Substitutions in a nanobody modelled against a DUF3325 domain-containing protein

The starting design is a 113-residue nanobody that sits against two stretches of a DUF3325 domain-containing protein from Acetobacteraceae, each running from a helix into a loop. All structures are computed, and binding effects are estimated from those models rather than measured.

Target sequence: MSAFFLSALLLSVSAYIHTLSQDPAMRPANPIADQFWRGLSYLCLAGWVLIILRGFYDRHWADGLAALLGSFAVNWWFGHRGPKRTWPGISMLFGVVGLGLATYSFLYE

Starting nanobody sequence: QVQLVESGGGLVQPGRSLRLSCAASGYDISYALMAWYRQAPGKQRELVASILSDDTTAYADSVKGRFTISRDNGKNTVYLQMNSLKPEDTAVYYCNVKLKGYWGQGTQVTVSS

Structure prediction before any mutation:
């Protein structure tokens, strides 16, 4: 699986999970972690948009479409698994790895 | 068809307790983010308590230490135990599957001397 596609999926899930932070049960207790998660999630959303646009305009349009559809599919799958207190940590992990893979894809793919 | 049916509301004196129940049908609450909301007359609906699929809970500051949310997956039912009730707790209480937008009809809780 290419870094382009994997980064799109990870950034999408990371940003999706952060939309659940409206509920206090889904927020980290540490205020510094909460602020970090918010900042990271904005970067993940921006990175996801850039990766999708790159798929449509700098790669074959089918790559952009596949990344977009894959992003919705993995978010749908996560939505059906039930939110847990571990999800903020997963969001942060996926966000960091996703941003790294997006950077790699942008530089070398 | 998903249905959420709240029960257990009523008129009580301050300092007393009530236990609200929310029986779900057509939807398995085991994997859901369940919540209780309340709406007093002339005010906006506010979150009272929520419970994740792993039983992690959160509460509004105004009810912490007095209210307890719990879940019985075997009965597909969510509970709200309300202790030390105050007149400010008077509202219609709604059960909600938060991510899916399913709502119950509400049950009236009135705390008055």
């Amino acid at each position: 699986m290419s870094a382009f596609f994997l980064s799109a999926l990870l950034l999408s899930v990371s940003a999706y999970i952060h939309t659940l932070s409206q509920d206090p049960a889904m927020r980290p207790a540490n205020p510094i972690a909460d602020q970090f998660w918010r900042g990271l999630s904005y970067l993940c959303l921006a990175g996801w948009v850039l990766i999708i646009l790159r798929g449509f305009y700098d790669r074959h349009w089918a790559d952009g479409l596949a990344a977009l559809l894959g992003s919705f599919a993995v978010n749908w799958w996560f939505g059906h698994r039930g939110p847990k207190r571990t999800w903020p940590g997963i969001s942060m992990l996926f966000g960091v790895v996703g941003l790294g893979l997006a950077t790699y894809s942008f530089l070398y793919e | 068809q998903v249905q959420l049916v709240e029960s257990g509301g009523g008129l009580v004196q301050p300092g007393r307790s009530l236990r609200l129940s929310c029986a779900a049908s057509g939807y398995d609450i085991s994997y859901a983010l369940m919540a209780w909301y309340r709406q007093a007359p002339g005010k906006q609906r506010e979150l009272v308590a929520s419970i994740l699929s792993d039983d992690t809970t959160a509460y509004a500051d105004s009810v912490k230490g007095r209210f307890t949310i719990s879940r019985d997956n075997g009965k597909n039912t969510v509970y709200l135990q309300m202790n030390s009730l105050k007149p400010e707790d008077t509202a219609v209480y709604y059960c909600n599957v938060k991510l899916k937008g399913y709502w119950g009809q509400g049950t009236q809780v009135t705390v008055s001397s």

Numbering is sequential along each chain and follows no antibody scheme. In the first stretch, target D23 hydrogen-bonds to binder S50, forms a salt bridge with binder K98 and touches binder L33. Binder L47 and A58 rest on target P24. In the second stretch, binder S53 and D54 hydrogen-bond to the backbone of target P83 and R85, respectively. Binder L52 spans both, contacting target A25, M26, K84 and R85, while L99 lies against target L20 and P83. Each candidate carries substitutions in the nanobody and is compared with the parent sequence, the best design up to that point.

Y31→T/T56→Y is predicted to be beneficial. In CDR1, the original tyrosine only grazes target R81, G82 and P83, whereas the smaller threonine settles against R81. In CDR2, a marginal threonine gives way to a ring that packs on target A25 and R85, and aromatic faces generally suit arginine side chains. Either change could supply the gain, and both enter the parent sequence.

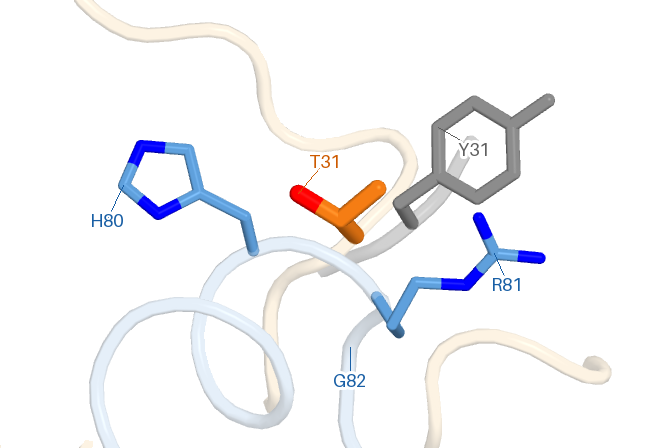
Y31→T beside target H80, R81 and G82, with the old side chain in gray, the new one in orange and target residues in blue. These views use one predicted model apiece and draw its polar contacts as dashes; a bond that most other predictions lack is treated as absent in the text.

D54→N/Y56→L is predicted to be strongly deleterious. The parent's D54 lies against target K84 and bonds to the R85 backbone, while Y56 covers A25 and R85. The candidate cannot be placed reliably, so its contacts are unknown. Losing both a negative charge and a ring beside two basic residues is a plausible cause.

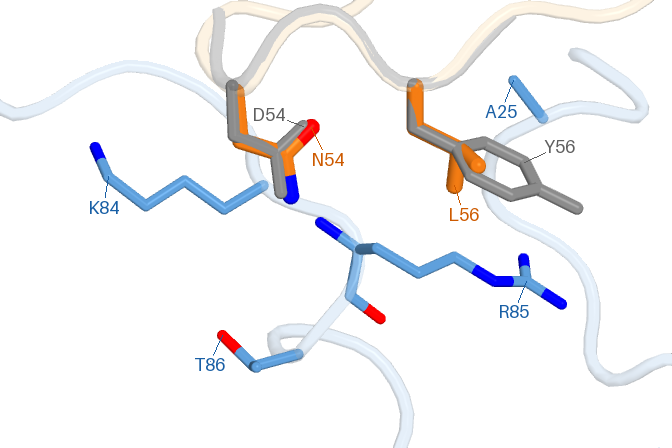
D54→N/Y56→L laid onto the parent's pose, with target A25, K84, R85 and T86.

For T31→D/Y56→F, the predicted effect is deleterious. Aspartate might be expected to pair with target R81, but it only brushes that residue and its neighbours, where threonine packed. Phenylalanine keeps the contacts with target A25 and R85. The visible loss is thus at position 31, although the missing tyrosine hydroxyl may also matter.

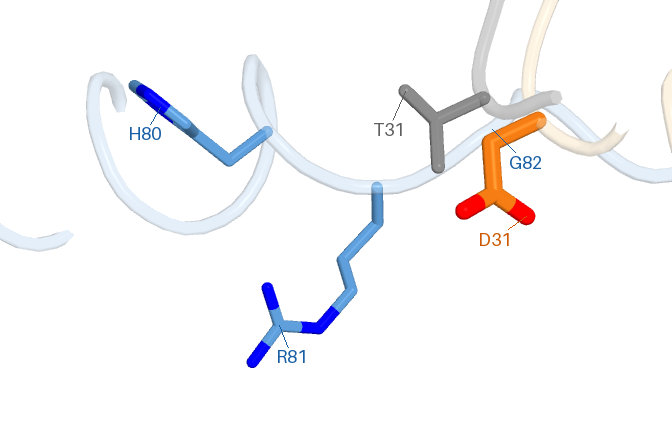
T31→D near target H80, R81 and G82.

L33→I/A58→V/K98→S is predicted to be beneficial. Isoleucine touches target P83 as well as D23, where the parent's leucine reaches only D23, and valine keeps alanine's contacts with target P24 and A25. In CDR3, serine replaces the salt bridge to D23 with a hydrogen bond, so that charge pair appears dispensable. Binder L99 gains target Q22, while L52 loses P83 and Y56 loses A25. The benefit cannot be assigned to one substitution, and all three are carried forward.

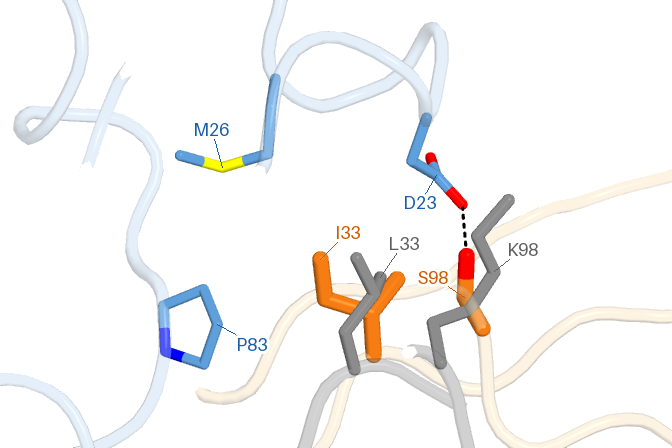
L33→I and K98→S with target D23, M26 and P83.

The prediction for L52→G/S53→H is strongly deleterious. Glycine removes the side chain that bridges the two target loops, and histidine replaces a small serine bonded to the backbone of target G82 and P83. No dependable pose emerges, perhaps because one change leaves a cavity and the other crowds its neighbours.

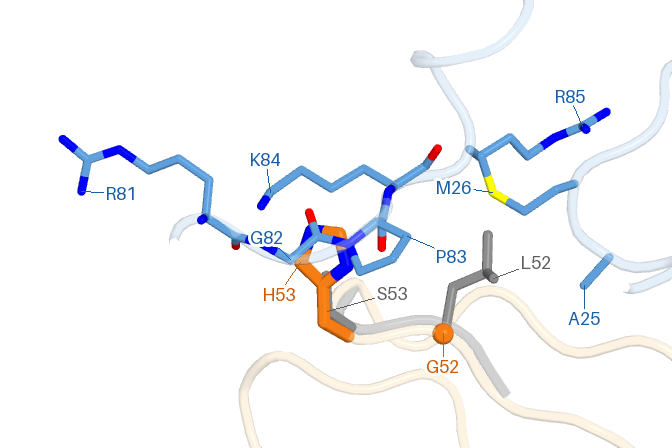
L52→G/S53→H laid onto the parent's pose, with target A25, M26 and R81 through R85.

S50→N/D54→W/V58→W is also predicted to be strongly deleterious. It alters a hydrogen-bond partner of target D23, removes the carboxylate beside target K84 and R85, and puts a large ring where valine meets target P24 and A25. The model finds no convincing arrangement, and the effects of added bulk and lost polar contacts cannot be separated.

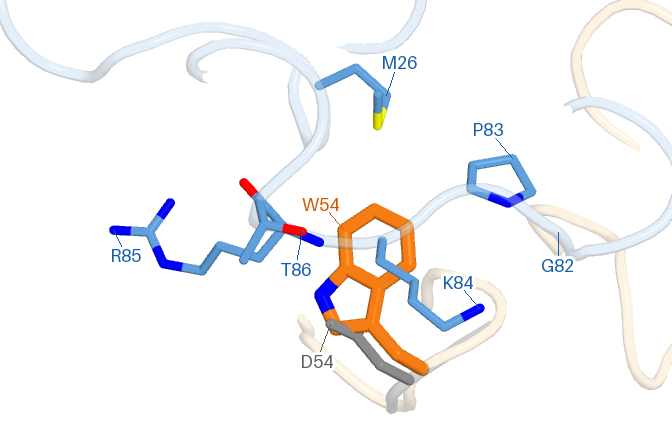
D54→W laid onto the parent's pose, with target M26 and G82 through T86.

With L52→F/D54→V, the predicted effect is severely deleterious, and the nanobody's placement becomes uncertain. Phenylalanine is hydrophobic like leucine, but its rigid ring may fit poorly between target M26 and K84. Valine has no side-chain oxygen to offer the target R85 backbone.

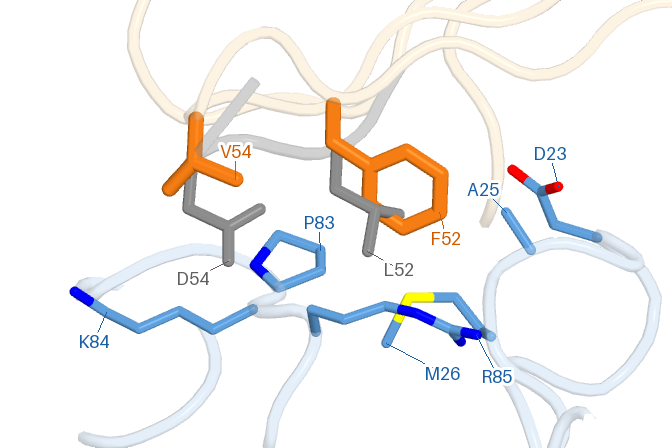
L52→F/D54→V among target D23, A25, M26, P83, K84 and R85.

D54→G/Y56→L is predicted to be highly deleterious. Both parent residues engage target R85, one through its backbone and the other by packing. The candidate has no trustworthy pose, which is consistent with a need for the aspartate, the ring or both.

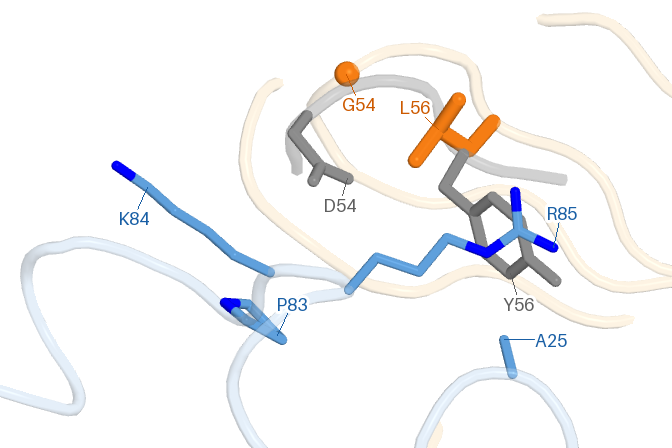
D54→G/Y56→L with target A25, P83, K84 and R85.

T31→L/L52→V is strongly deleterious in the prediction. Leucine merely skims target H80 through P83, where threonine packed on R81 and G82. The shorter valine retains target M26 and K84 but gives up A25 and R85, and binder S53 loses its bond to the G82 backbone. New contacts from binder I33 to target M26 and from Y56 to A25 apparently do not compensate.

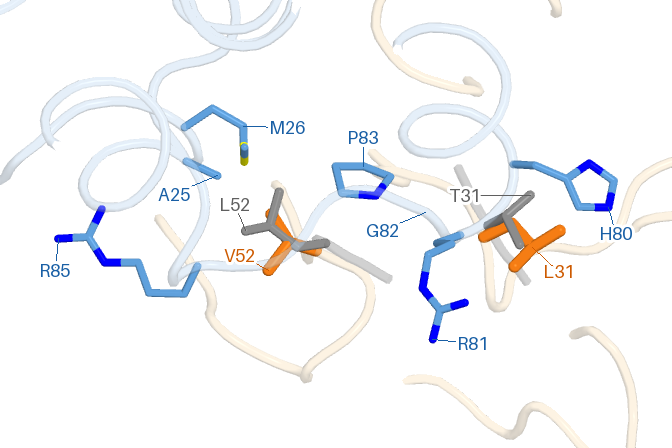
T31→L/L52→V with target A25, M26, H80 through P83, and R85.

S53→D/V58→K is predicted to be strongly deleterious, and it shifts the pose. Aspartate leaves serine's site at target G82 and P83 for K84 and the R85 backbone. Lysine trades valine's packing on target P24 and A25 for a bond to the R27 backbone. Binder Y37 takes over from S50 in bonding to target D23, and T31 loses target R81. The new charges find partners, but seemingly at the expense of the original fit.

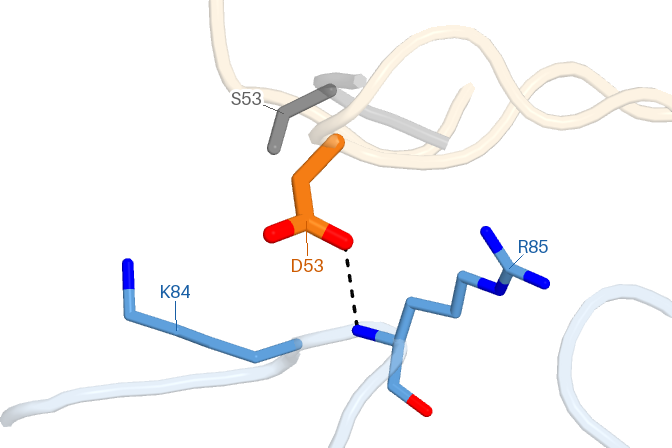
S53→D beside target K84 and R85, with the parent binder laid onto the new pose.

A strongly deleterious effect is predicted for S50→G/L52→F/Y56→I. The candidate loses a hydroxyl bonded to target D23, enlarges the residue between the loops and removes the ring from target R85. Its position is unresolved, and any of these changes could be responsible.

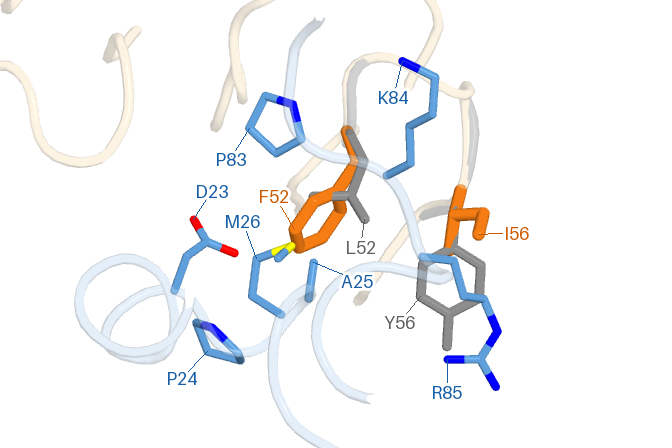
L52→F and Y56→I laid onto the parent's pose, with target D23 through M26 and P83 through R85.

T31→Y/Y56→L is predicted to be severely deleterious, with no reliable model of the complex. It replaces the threonine lying on target R81 and G82 and the tyrosine lying on R85. The starting design adopts a pose with Y31, so that residue alone seems an incomplete explanation, and suspicion also falls on L56.

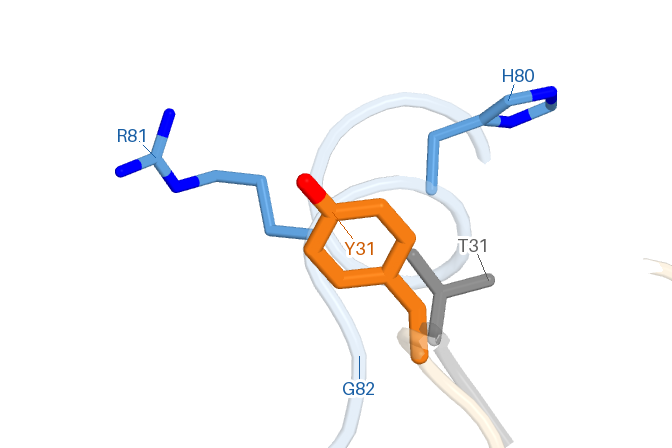
T31→Y near target H80, R81 and G82.

For S53→H/S98→N, the prediction is again strongly deleterious. Asparagine preserves the hydrogen bond to target D23, and binder Y56 regains target A25. Histidine packs on target G82, P83 and K84 but makes none of serine's backbone bonds. Their loss is the likeliest explanation, suggesting that packing cannot replace hydrogen bonding here.

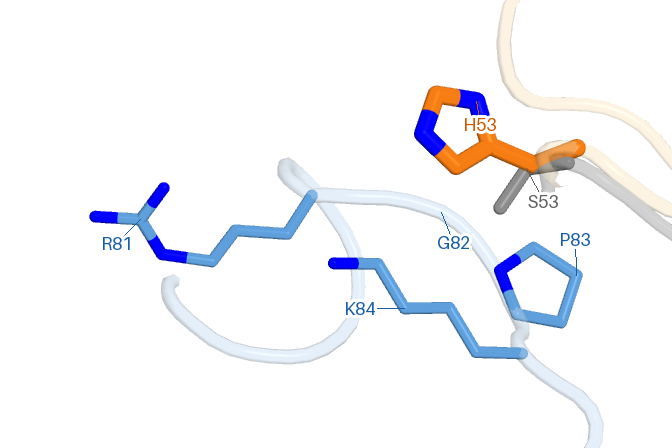
S53→H against target R81, G82, P83 and K84.

S53→E/D54→A/S98→E is predicted to be highly deleterious and yields no credible pose. It removes both side chains that bond to the backbone of target G82, P83 and R85. It also places an acid where serine bonded to target D23, which would be expected to cause repulsion.

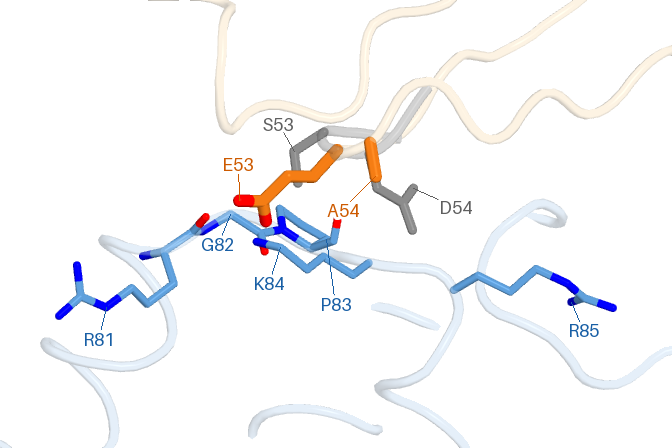
S53→E and D54→A laid onto the parent's pose, with target R81 through R85.

Though chemically conservative, I33→L/L52→V/S53→A is predicted to be strongly deleterious. Leucine keeps target D23 but loses P83, and valine makes only glancing contact where L52 packed across both loops. Alanine retains the main-chain bond to target P83 but lacks the hydroxyl for serine's other bonds. Small size alone therefore seems insufficient at position 53.

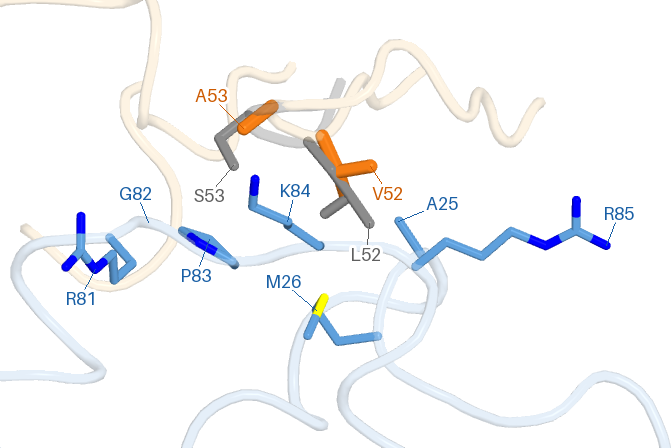
L52→V and S53→A with target A25, M26 and R81 through R85.

The predicted effect of S53→Y/V58→I is severely deleterious, and no pose is well supported. Isoleucine adds only one carbon to the residue facing target P24 and A25. Tyrosine is the more likely cause, since its hydroxyl sits too far out to mimic serine's bonds to target G82 and P83.

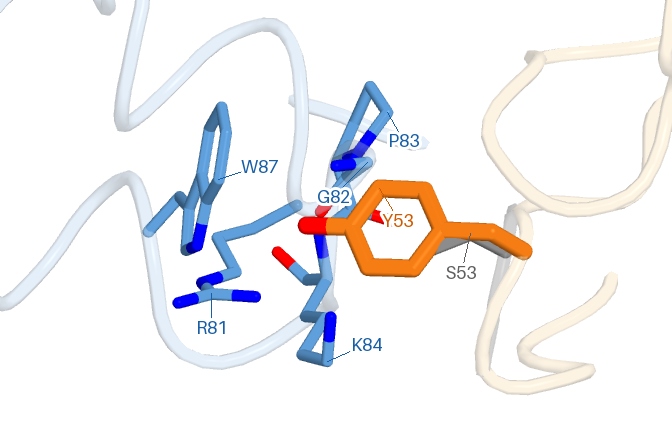
S53→Y laid onto the parent's pose, with target R81 through K84 and W87.

T31→D/Y56→L is predicted to be strongly deleterious. It changes the residues that pack on target R81, G82 and R85, leaving the placement in doubt. The earlier pairing of D31 with F56 kept a pose and cost less. This hints that the ring matters, although the two candidates have different parent sequences.

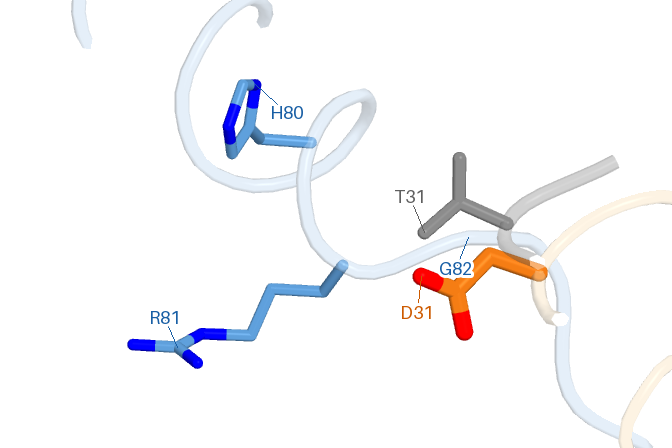
T31→D alongside target H80, R81 and G82.

For L52→W/Y56→D/S98→N, a highly deleterious effect is predicted, without a dependable structure. Tryptophan may be too large for leucine's place between the loops, and aspartate offers target R85 a charge but little packing surface. N98 bonded to target D23 in an earlier candidate, making it the less obvious suspect.

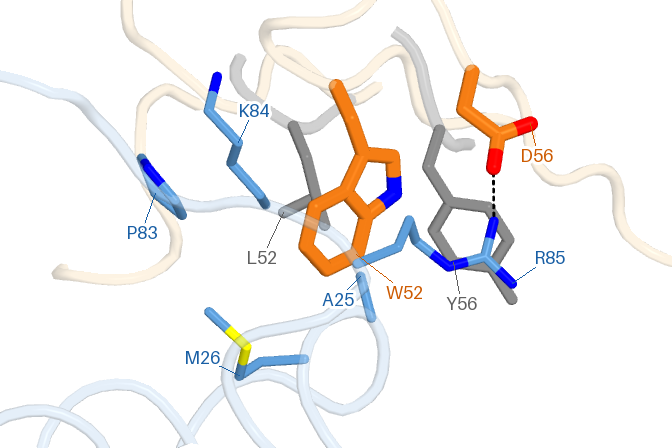
L52→W and Y56→D with target A25, M26, P83, K84 and R85.

T57→A/V58→Y is predicted to be beneficial. Neither residue at position 57 makes a steady contact with the target, and tyrosine meets the same target P24 and A25 as valine, so the contacts do not explain the gain. Aromatic rings often pack well on proline, but an indirect effect of A57 is also possible. Both substitutions are kept.

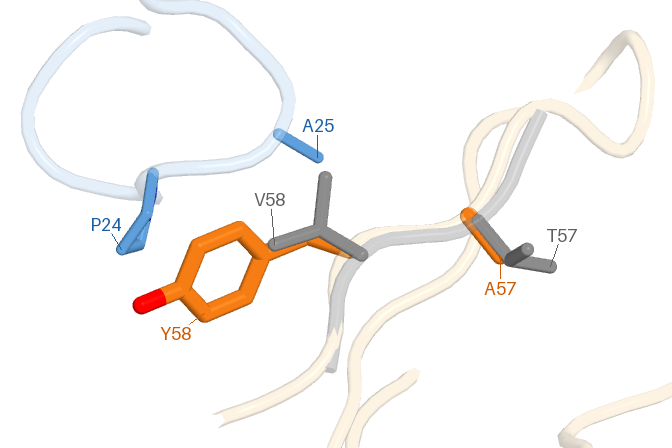
T57→A/V58→Y near target P24 and A25.

This candidate is the best overall. It differs from the start by Y31→T/L33→I/T56→Y/T57→A/A58→Y/K98→S and is predicted to bind far better, with a confidently modelled interface in which binder D54 also forms a salt bridge with target R85.

Final nanobody sequence: QVQLVESGGGLVQPGRSLRLSCAASGYDISTAIMAWYRQAPGKQRELVASILSDDYAYYADSVKGRFTISRDNGKNTVYLQMNSLKPEDTAVYYCNVSLKGYWGQGTQVTVSS

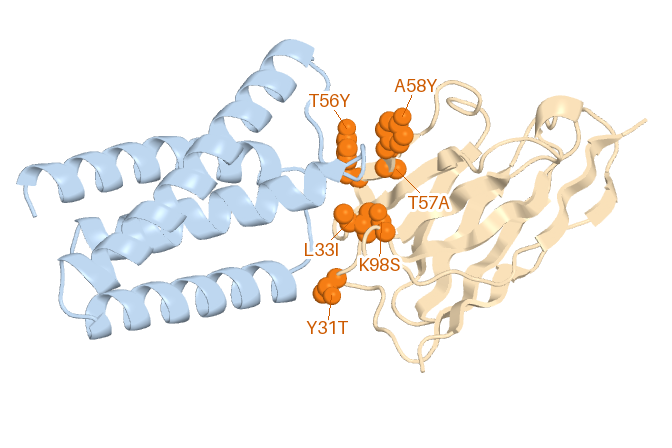
The final complex, with the target in pale blue, the binder in pale orange and side chains that differ from the start as orange spheres.

The predictions favor a binder that holds both target loops through a CDR2 core of L52, S53 and D54: a leucine spanning the loops, a small hydroxyl for the backbone of target G82 and P83, and a short acid beside target K84 and R85. Every candidate altering this core is predicted to be strongly deleterious, although none changes just one residue. Around it, the models favor serines at 50 and 98 for target D23, compact branched residues at 31 and 33 for target R81 and P83, and tyrosines at 56 and 58 for target R85 and P24. Binder L47 and L99 add hydrophobic packing on target P24 and L20. The same predictions argue against resizing L52, losing the hydrogen bonds at 53 and 54, replacing the ring at 56 with an aliphatic chain, or adding acids simply because the target loop is basic.